# Mutations in a minibinder against a bacterial coiled-coil protein

The target was a bacterial coiled coil domain-containing protein.

Target sequence: MEDRKSYIDKLSAQLKEWDAKLDEMESKAKWAKSELKENLAEEIEALRSKKEKANNDLKKLQQGGEGAWEELKQGVEKSWDEMKNAFENAFSKFK

Starting design, an 85-residue minibinder: SSSASSSSSASSASARRRARRRAFARLTKEELEKLLKQLEMLLEMLEQGGGGGDFQDEMIEDLEIDIAEIEILLLIKELKEDASQ

The predicted pose of the binder on its target:
């Protein structure tokens, strides 16, 4: 059976990995020409904003009572789907 | 390559850069990794064998931008893969 703490820890680690990759993208963007540099800055900021929303939803799940677990977990799953869509959108706008 | 507009030279350079990005985006992650290694080798050769000059500096800069764009594209593909799991 899936442990609630293990689930939280897995998603928290994912958020940290996403932060690191976004930081790496921002660092490499400084080598881009002005057009791409501006587009990337906008996309990276949009991704950070959505990651902040996902982080907040994960915190609600972590701090919620036992009776709210399934409802709050559904919110987290929705936020993670929105992150997946946001990364796909970033790829589309990159080209 | 076709001329899109006569409004500015900067607009034309932007169109070429976007076309290059689109070409990179069509490649798989594996193809991008192979291309990246080839471009890094080319950059090293240009820096070691180079005479100075504006032309060579522009070539090196273009190559550094290509490398950066491919690295960014690989990061986006990794983020997409991560989010799917």
């Amino acid at each position: 059976m899936e442990d609630r703490k293990s689930y939280i820890d897995k998603l928290s680690a994912q958020l940290k990995e996403w932060d690191a990759k976004l930081d790496e993208m921002e660092s490499k963007a400084k080598w881009a020409k002005s057009e791409l540099k501006e587009n990337l800055a906008e996309e990276i900021e949009a991704l950070r904003s959505k990651k902040e929303k996902a982080n907040n939803d994960l915190k609600k799940l972590q701090q919620g009572g036992e009776g709210a677990w399934e409802e709050l977990k559904q919110g987290v799953e929705k936020s993670w789907d929105e992150m997946k869509n946001a990364f796909e959108n970033a790829f589309s706008k990159f080209k | 390559s076709s001329s899109a507009s006569s409004s500015s030279s900067a607009s034309s350079a932007s169109a070429r850069r976007r076309a290059r990005r689109r070409a990179f985006a069509r490649l798989t992650k594996e193809e991008l990794e192979k291309l990246l290694k080839q471009l890094e080798m080319l950059l090293e050769m240009l820096e070691q064998g180079g005479g100075g000059g504006d032309f060579q500096d522009e070539m090196i800069e273009d190559l550094e931008i290509d490398i950066a764009e491919i690295e960014i594209l690989l990061l986006i593909k990794e983020l997409k893969e991560d989010a799917s799991q």

The site lay mostly on the target's helices. It combined aromatic residues (W18, F87, F91 and F94) with other nonpolar ones (M25, L36 and L40), bordered by charges such as K21, K28, E35 and E88. Helix 3 of the starting binder made most of the contacts, while helix 1 met the target's C-terminal end. All structures and binding outcomes here were computed, not measured. Each variant was built from and compared with the running best, initially the starting design, and all mutations were in the binder.

## R18->F + R22->Q

This pair amounted to a predicted downgrade to binding. Binder R22 had rested against target K95, whereas the shorter Q22 found no lasting partner. F18, replacing an arginine with no stable contact, only grazed K95, probably too little to compensate.

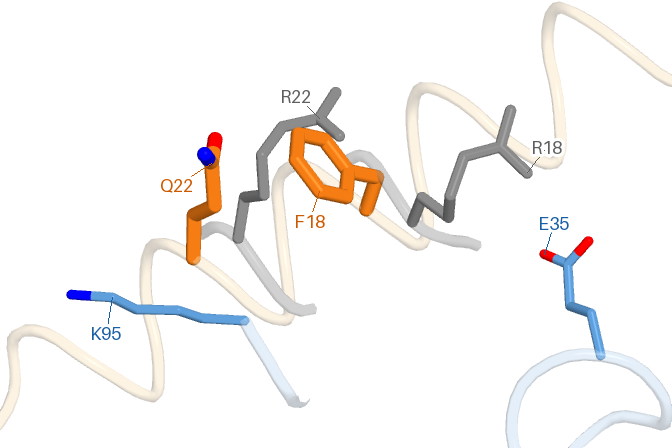
R18->F + R22->Q near target E35 and K95, with old side chains in gray, new ones in orange and target residues in blue. Here and below, any dashes link polar atoms that lie close in one sampled model; the text goes by what most predictions agree on, which may be fewer bonds.

## S14->R + K77->W

Given these mutations, the binder was expected to bind about as well as before, and neither was kept. W77 lay against target F91 as lysine had, while R14 lost serine's faint contact with target E35. The large ring reached no new partner, and binder R21 and A25 lost contacts near the target's C terminus.

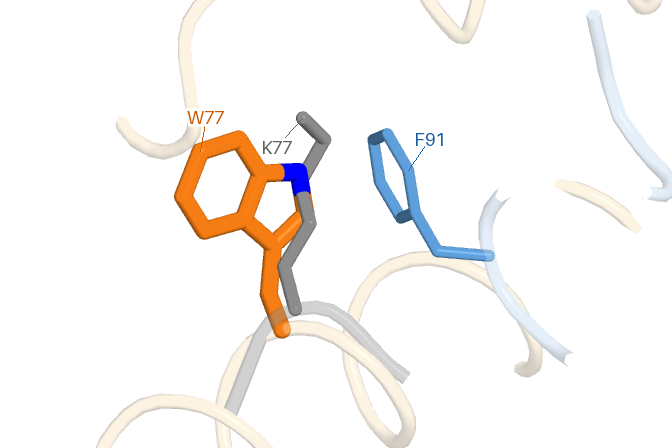
K77->W beside target F91.

## A25->G + L79->M

This variant was predicted to bind about as tightly as the running best and was not adopted. Binder A25 had contacted target F91 and K95, but glycine only brushed F91. M79 kept leucine's contacts with target W18, K21 and F87 and added L22, so a loss and a gain may have cancelled.

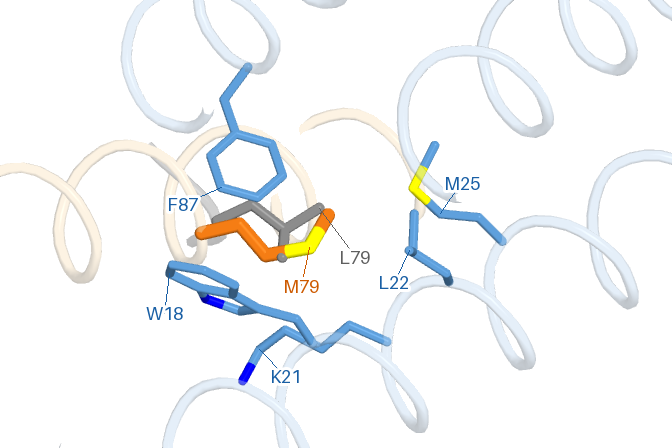
L79->M among target W18, K21, L22, M25 and F87.

## K80->V + A83->Y

Under these mutations, computed affinity fell. The short V80 retained target F87 but no longer reached E88 or F91. Y83 gave up alanine's contact with F87, added target W18, and hydrogen-bonded to target W80 and D81. These gains apparently did not offset the losses, which included the hydrogen bond from binder R21 to the target F94 backbone.

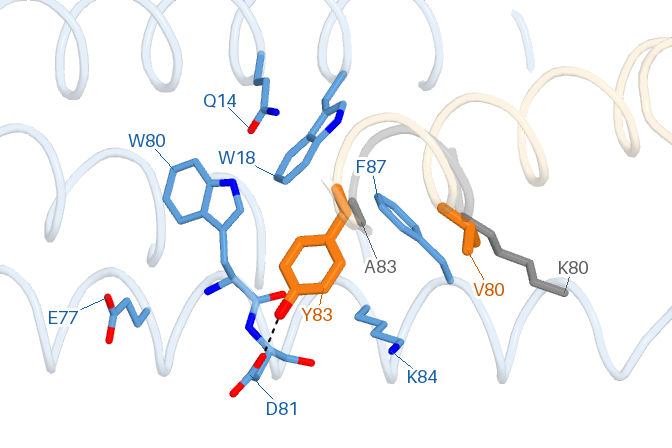
K80->V + A83->Y with target residues including W18, W80, D81, K84 and F87.

## R18->N + I72->F

The pair was a large predicted downgrade, and no reliable complex could be modelled. Binder R18 had lacked a stable partner, whereas I72 had fitted against target K28, L40 and F94. A rigid ring may have crowded that space, although I72->F was not tested alone.

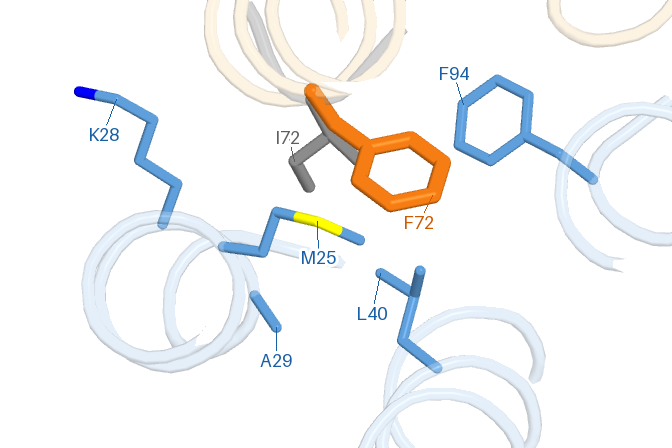
I72->F laid onto the earlier pose, with target M25, K28, A29, L40 and F94.

## I72->A + L79->Y

With these changes, the binder was expected to bind far worse, and its placement became uncertain. Alanine removed most of the side chain that had met target K28, L40 and F94. Tyrosine added bulk where leucine had met target W18, K21 and F87. Either a cavity or crowding could have been responsible.

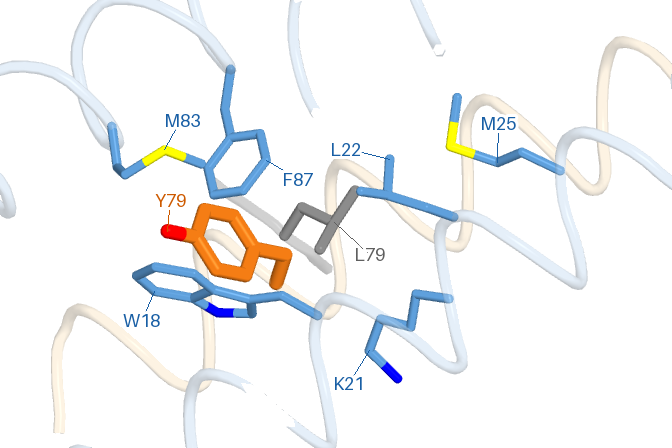
L79->Y laid onto the earlier pose, with target W18, K21, L22, M25, M83 and F87.

## R21->K + E69->A

This variant was predicted to bind far less tightly than the running best. Binder R21 had lain against target F94 and hydrogen-bonded to its backbone; the lysine instead formed a salt bridge with target E38. A69 lost glutamate's contact with target L36 and scarcely reached F94. Weaker coverage of F94 from both helices was a plausible cause.

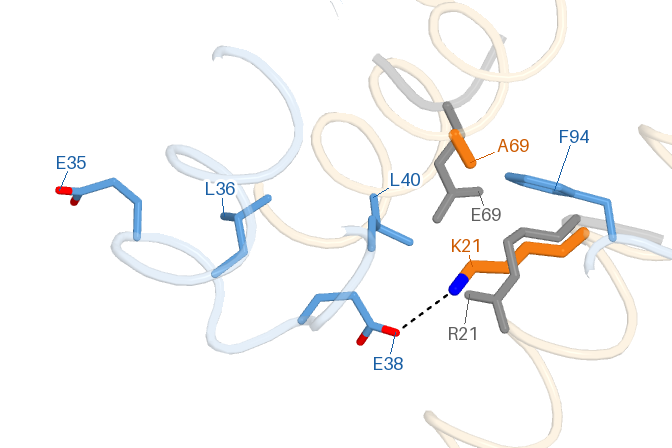
R21->K + E69->A near target E35, L36, E38, L40 and F94.

## E71->I + E78->K

Modelled affinity dropped sharply under this pair, leaving no dependable bound structure. Binder E71 and E78 had formed salt bridges with target K28 and K21, respectively. Removing one negative charge and reversing the other probably spoiled the match to these lysines.

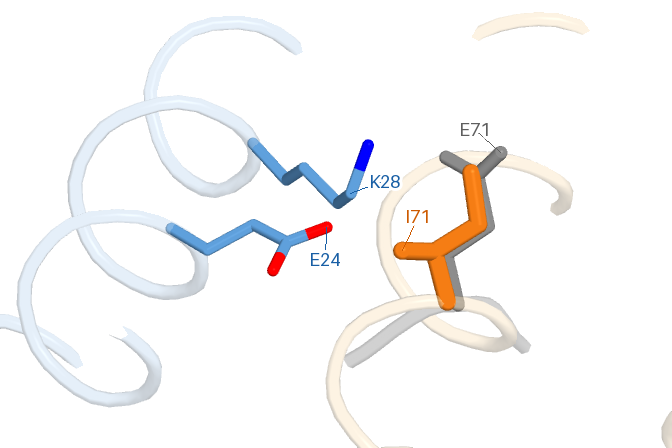
E71->I laid onto the earlier pose, beside target E24 and K28.

## A25->Y + L79->Y

The two tyrosines were a major setback to predicted binding, and their contacts could not be assigned. One replaced a small alanine facing target F91 and K95, the other a leucine facing target W18, K21 and F87. L79->Y had now appeared in two poor variants, suggesting, without proving, that its ring fitted badly.

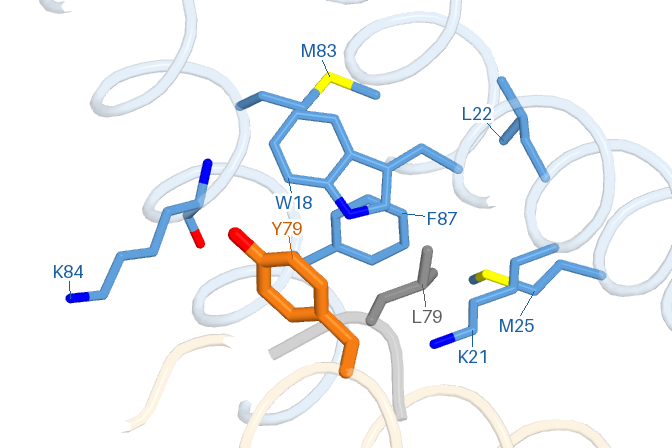
L79->Y among target W18, K21, L22, M25, M83, K84 and F87.

## E69->Y + L75->K

Once given this pair, the binder was expected to hold the target far more weakly, with no trustworthy arrangement of the two. Binder L75 had covered target K21, E24 and M25, so lysine would bring positive charge near a like charge and a nonpolar surface. Y69 may also have been too bulky where glutamate had met target L36 and F94.

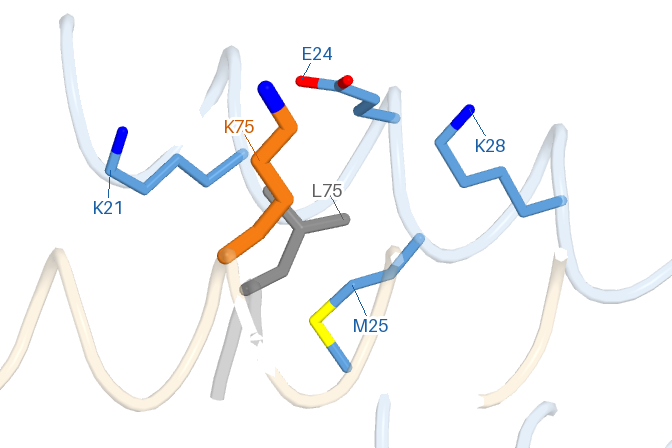
L75->K laid onto the earlier pose, with target K21, E24, M25 and K28.

## S14->D + K80->E

This variant was computed to bind far less tightly than the running best and could not be positioned reliably. Binder S14 had just reached target E35, and K80 had lain along target F87, E88 and F91. Each mutation put a negative charge near a target glutamate, making repulsion a reasonable explanation.

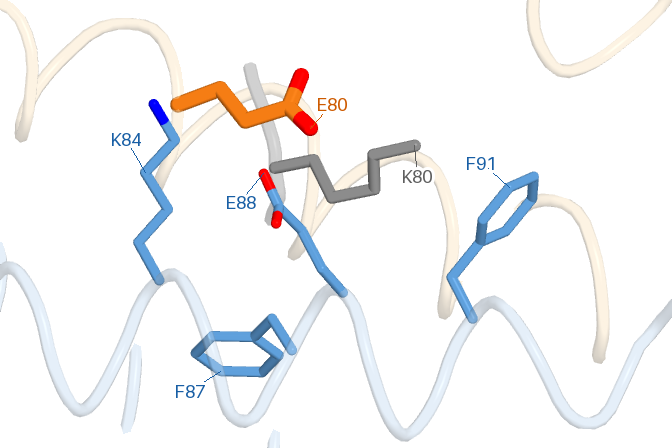
K80->E near target K84, F87, E88 and F91.

## L73->F + L79->A

Under these mutations, predicted affinity fell steeply, and the binding geometry was unresolved. Binder L73 had contacted target F91 and F94, where a ring may not have fitted. A79 was probably too short to replace leucine against target W18, K21 and F87.

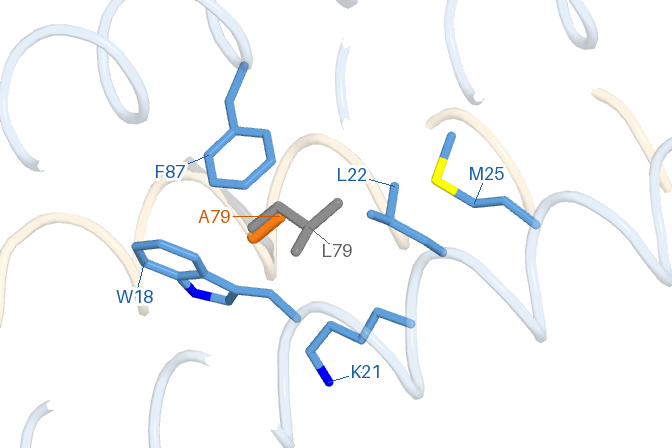
L79->A laid onto the earlier pose, with target W18, K21, L22, M25 and F87.

## A25->M + E69->D

This pair was roughly neutral for predicted binding and was not kept. The new methionine added target F94 to alanine's partners, F91 and K95. D69 kept F94 but traded target L36 for a hydrogen bond to S34. Elsewhere, binder R21 gained a salt bridge to target E35 while binder I76 lost F94, suggesting that contacts were mainly redistributed.

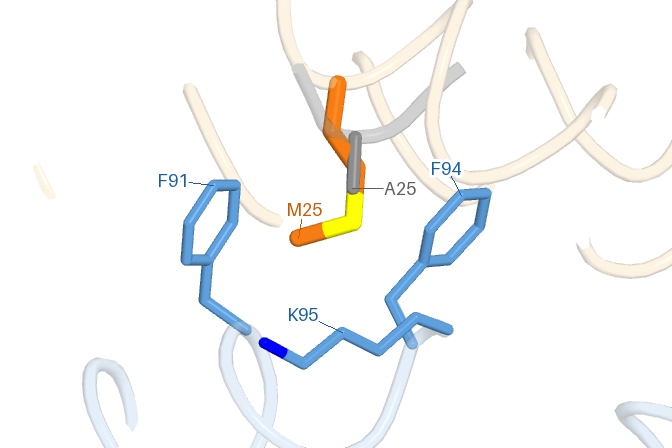
A25->M beside target F91, F94 and K95.

## R22->G + K80->L

Given these mutations, the binder was expected to bind better, and it became the running best. L80 contacted target F87, E88 and F91 as lysine had, but an uncharged, branched side chain may have suited the two rings better. G22 gave up arginine's contact with target K95 and only skimmed F94.

Binder R21 exchanged its hydrogen bond to the F94 backbone for a salt bridge with target E35, and binder E69 gained a hydrogen bond to target S34. Binder A25 traded K95 for F94, while binder I72 lost target L40. Neither mutation could be credited separately.

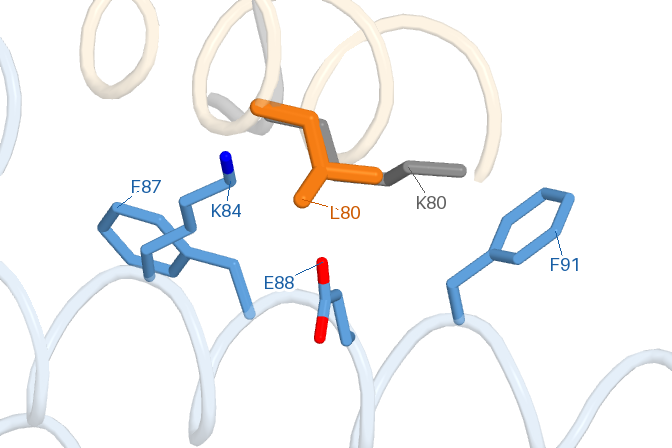
K80->L near target K84, F87, E88 and F91.

## A25->F + I72->E

This variant was predicted to bind far less tightly than the new running best, and no credible complex emerged. Binder I72 had sat among target M25, K28, A29, L36 and F94, a largely nonpolar setting where burying a carboxylate would be costly. F25 may also have crowded alanine's former partners, target F91 and F94.

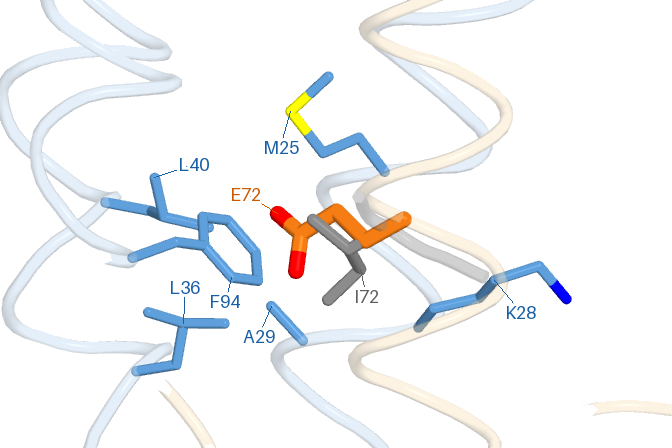
I72->E laid onto the earlier pose, with target M25, K28, A29, L36, L40 and F94.

## R21->W + K77->Q

Computed affinity moved far downward under this pair. W21 kept target L36 and F94 and hydrogen-bonded to the F94 backbone, but lost arginine's salt bridge to target E35. Q77 engaged target F91 more fully than lysine had. Binder A25 lost both F91 and F94, and binder E69 lost its bond to target S34, so the tryptophan may have disturbed its neighbors.

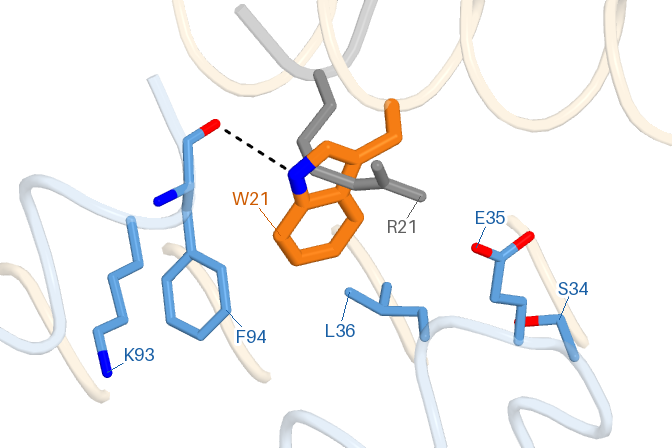
R21->W near target S34, E35, L36, K93 and F94.

## A25->G + L79->M, with G22 and L80 present

This time the pair was a predicted upgrade and became the running best. G25 only lightly touched alanine's partners, target F91 and F94. M79 preserved leucine's contacts with target W18, K21 and F87, while binder D82 and A83 both gained contact with W18. A smaller residue on helix 1 and a flexible one on helix 3 may have let the binder's end settle against that tryptophan. Because the same pair had earlier been neutral, its benefit appeared to depend on R22->G, K80->L or both.

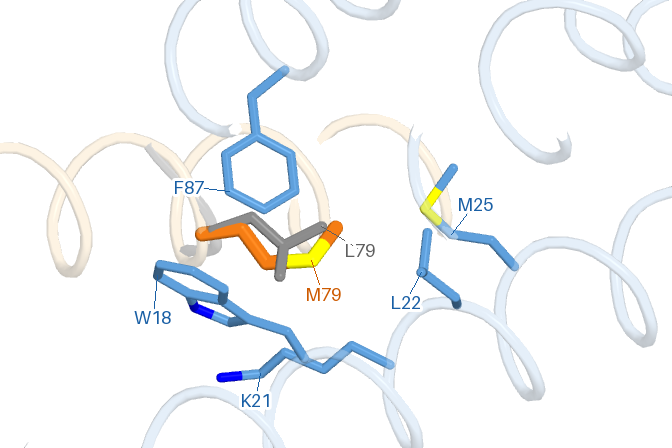
L79->M among target W18, K21, L22, M25 and F87.

## F24->L + E64->N

With these mutations, the binder was expected to bind worse, and they were not kept. Binder position 24 had no persistent target contact before or after. N64 lay against target W31, whereas glutamate had only grazed target A32. Binder E69 lost its hydrogen bond to target S34, but binder R18 gained a salt bridge to target E35 and binder I72 regained target L40. The contacts did not clearly explain the decline.

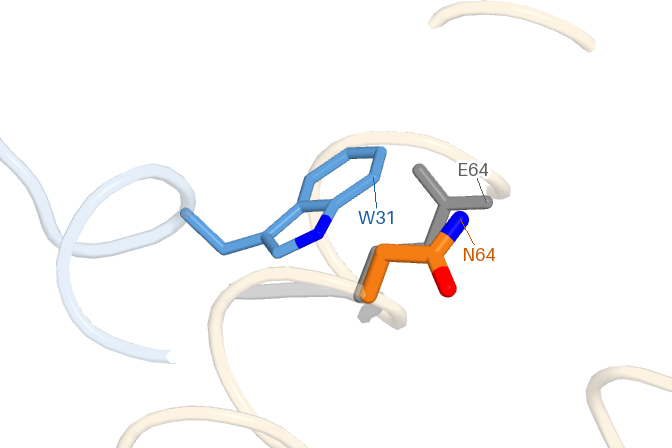
E64->N beside target W31.

## The final design: R22->G + A25->G + L79->M + K80->L

The best design carried these four mutations and was predicted to bind far better than the start, with a confidently modelled interface.

Final sequence: SSSASSSSSASSASARRRARRGAFGRLTKEELEKLLKQLEMLLEMLEQGGGGGDFQDEMIEDLEIDIAEIEILLLIKEMLEDASQ

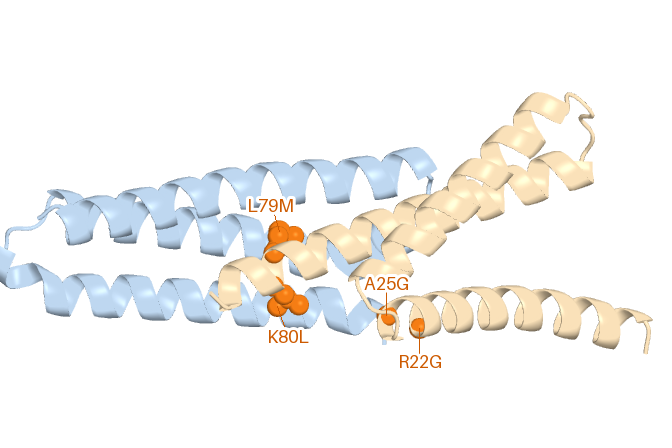
The final complex, with the target in pale blue, the binder in pale orange and side chains that differ from the start as orange spheres.

## What the predictions favored for this target

The predictions favored a stripe of medium-sized nonpolar side chains along binder helix 3. I72, L73, L75 and I76 together covered target M25, F91 and F94, while M79, L80 and A83 extended the stripe over target W18 and F87. Polar contacts lined its edges: binder E71 and E78 paired with target K28 and K21, binder E69 hydrogen-bonded to target S34, and binder R21 both bridged to target E35 and lay against L36 and F94. Glycines at binder positions 22 and 25 were favored alongside leucine at 80 and methionine at 79, although their own contributions were never isolated.

The predictions disfavored variants that placed aromatic rings at binder positions 21, 69, 72, 73, 79 or 83, cut 72 or 79 down to alanine, or introduced charge at 72 or 75. They also disfavored variants that removed the glutamates facing the target lysines, replaced R21, or put valine or glutamate at 80. Since every variant paired two mutations, these preferences remained inferences. Overall, the favored binder met the target's aromatic surface with moderately sized nonpolar side chains and matched the charges at its rim.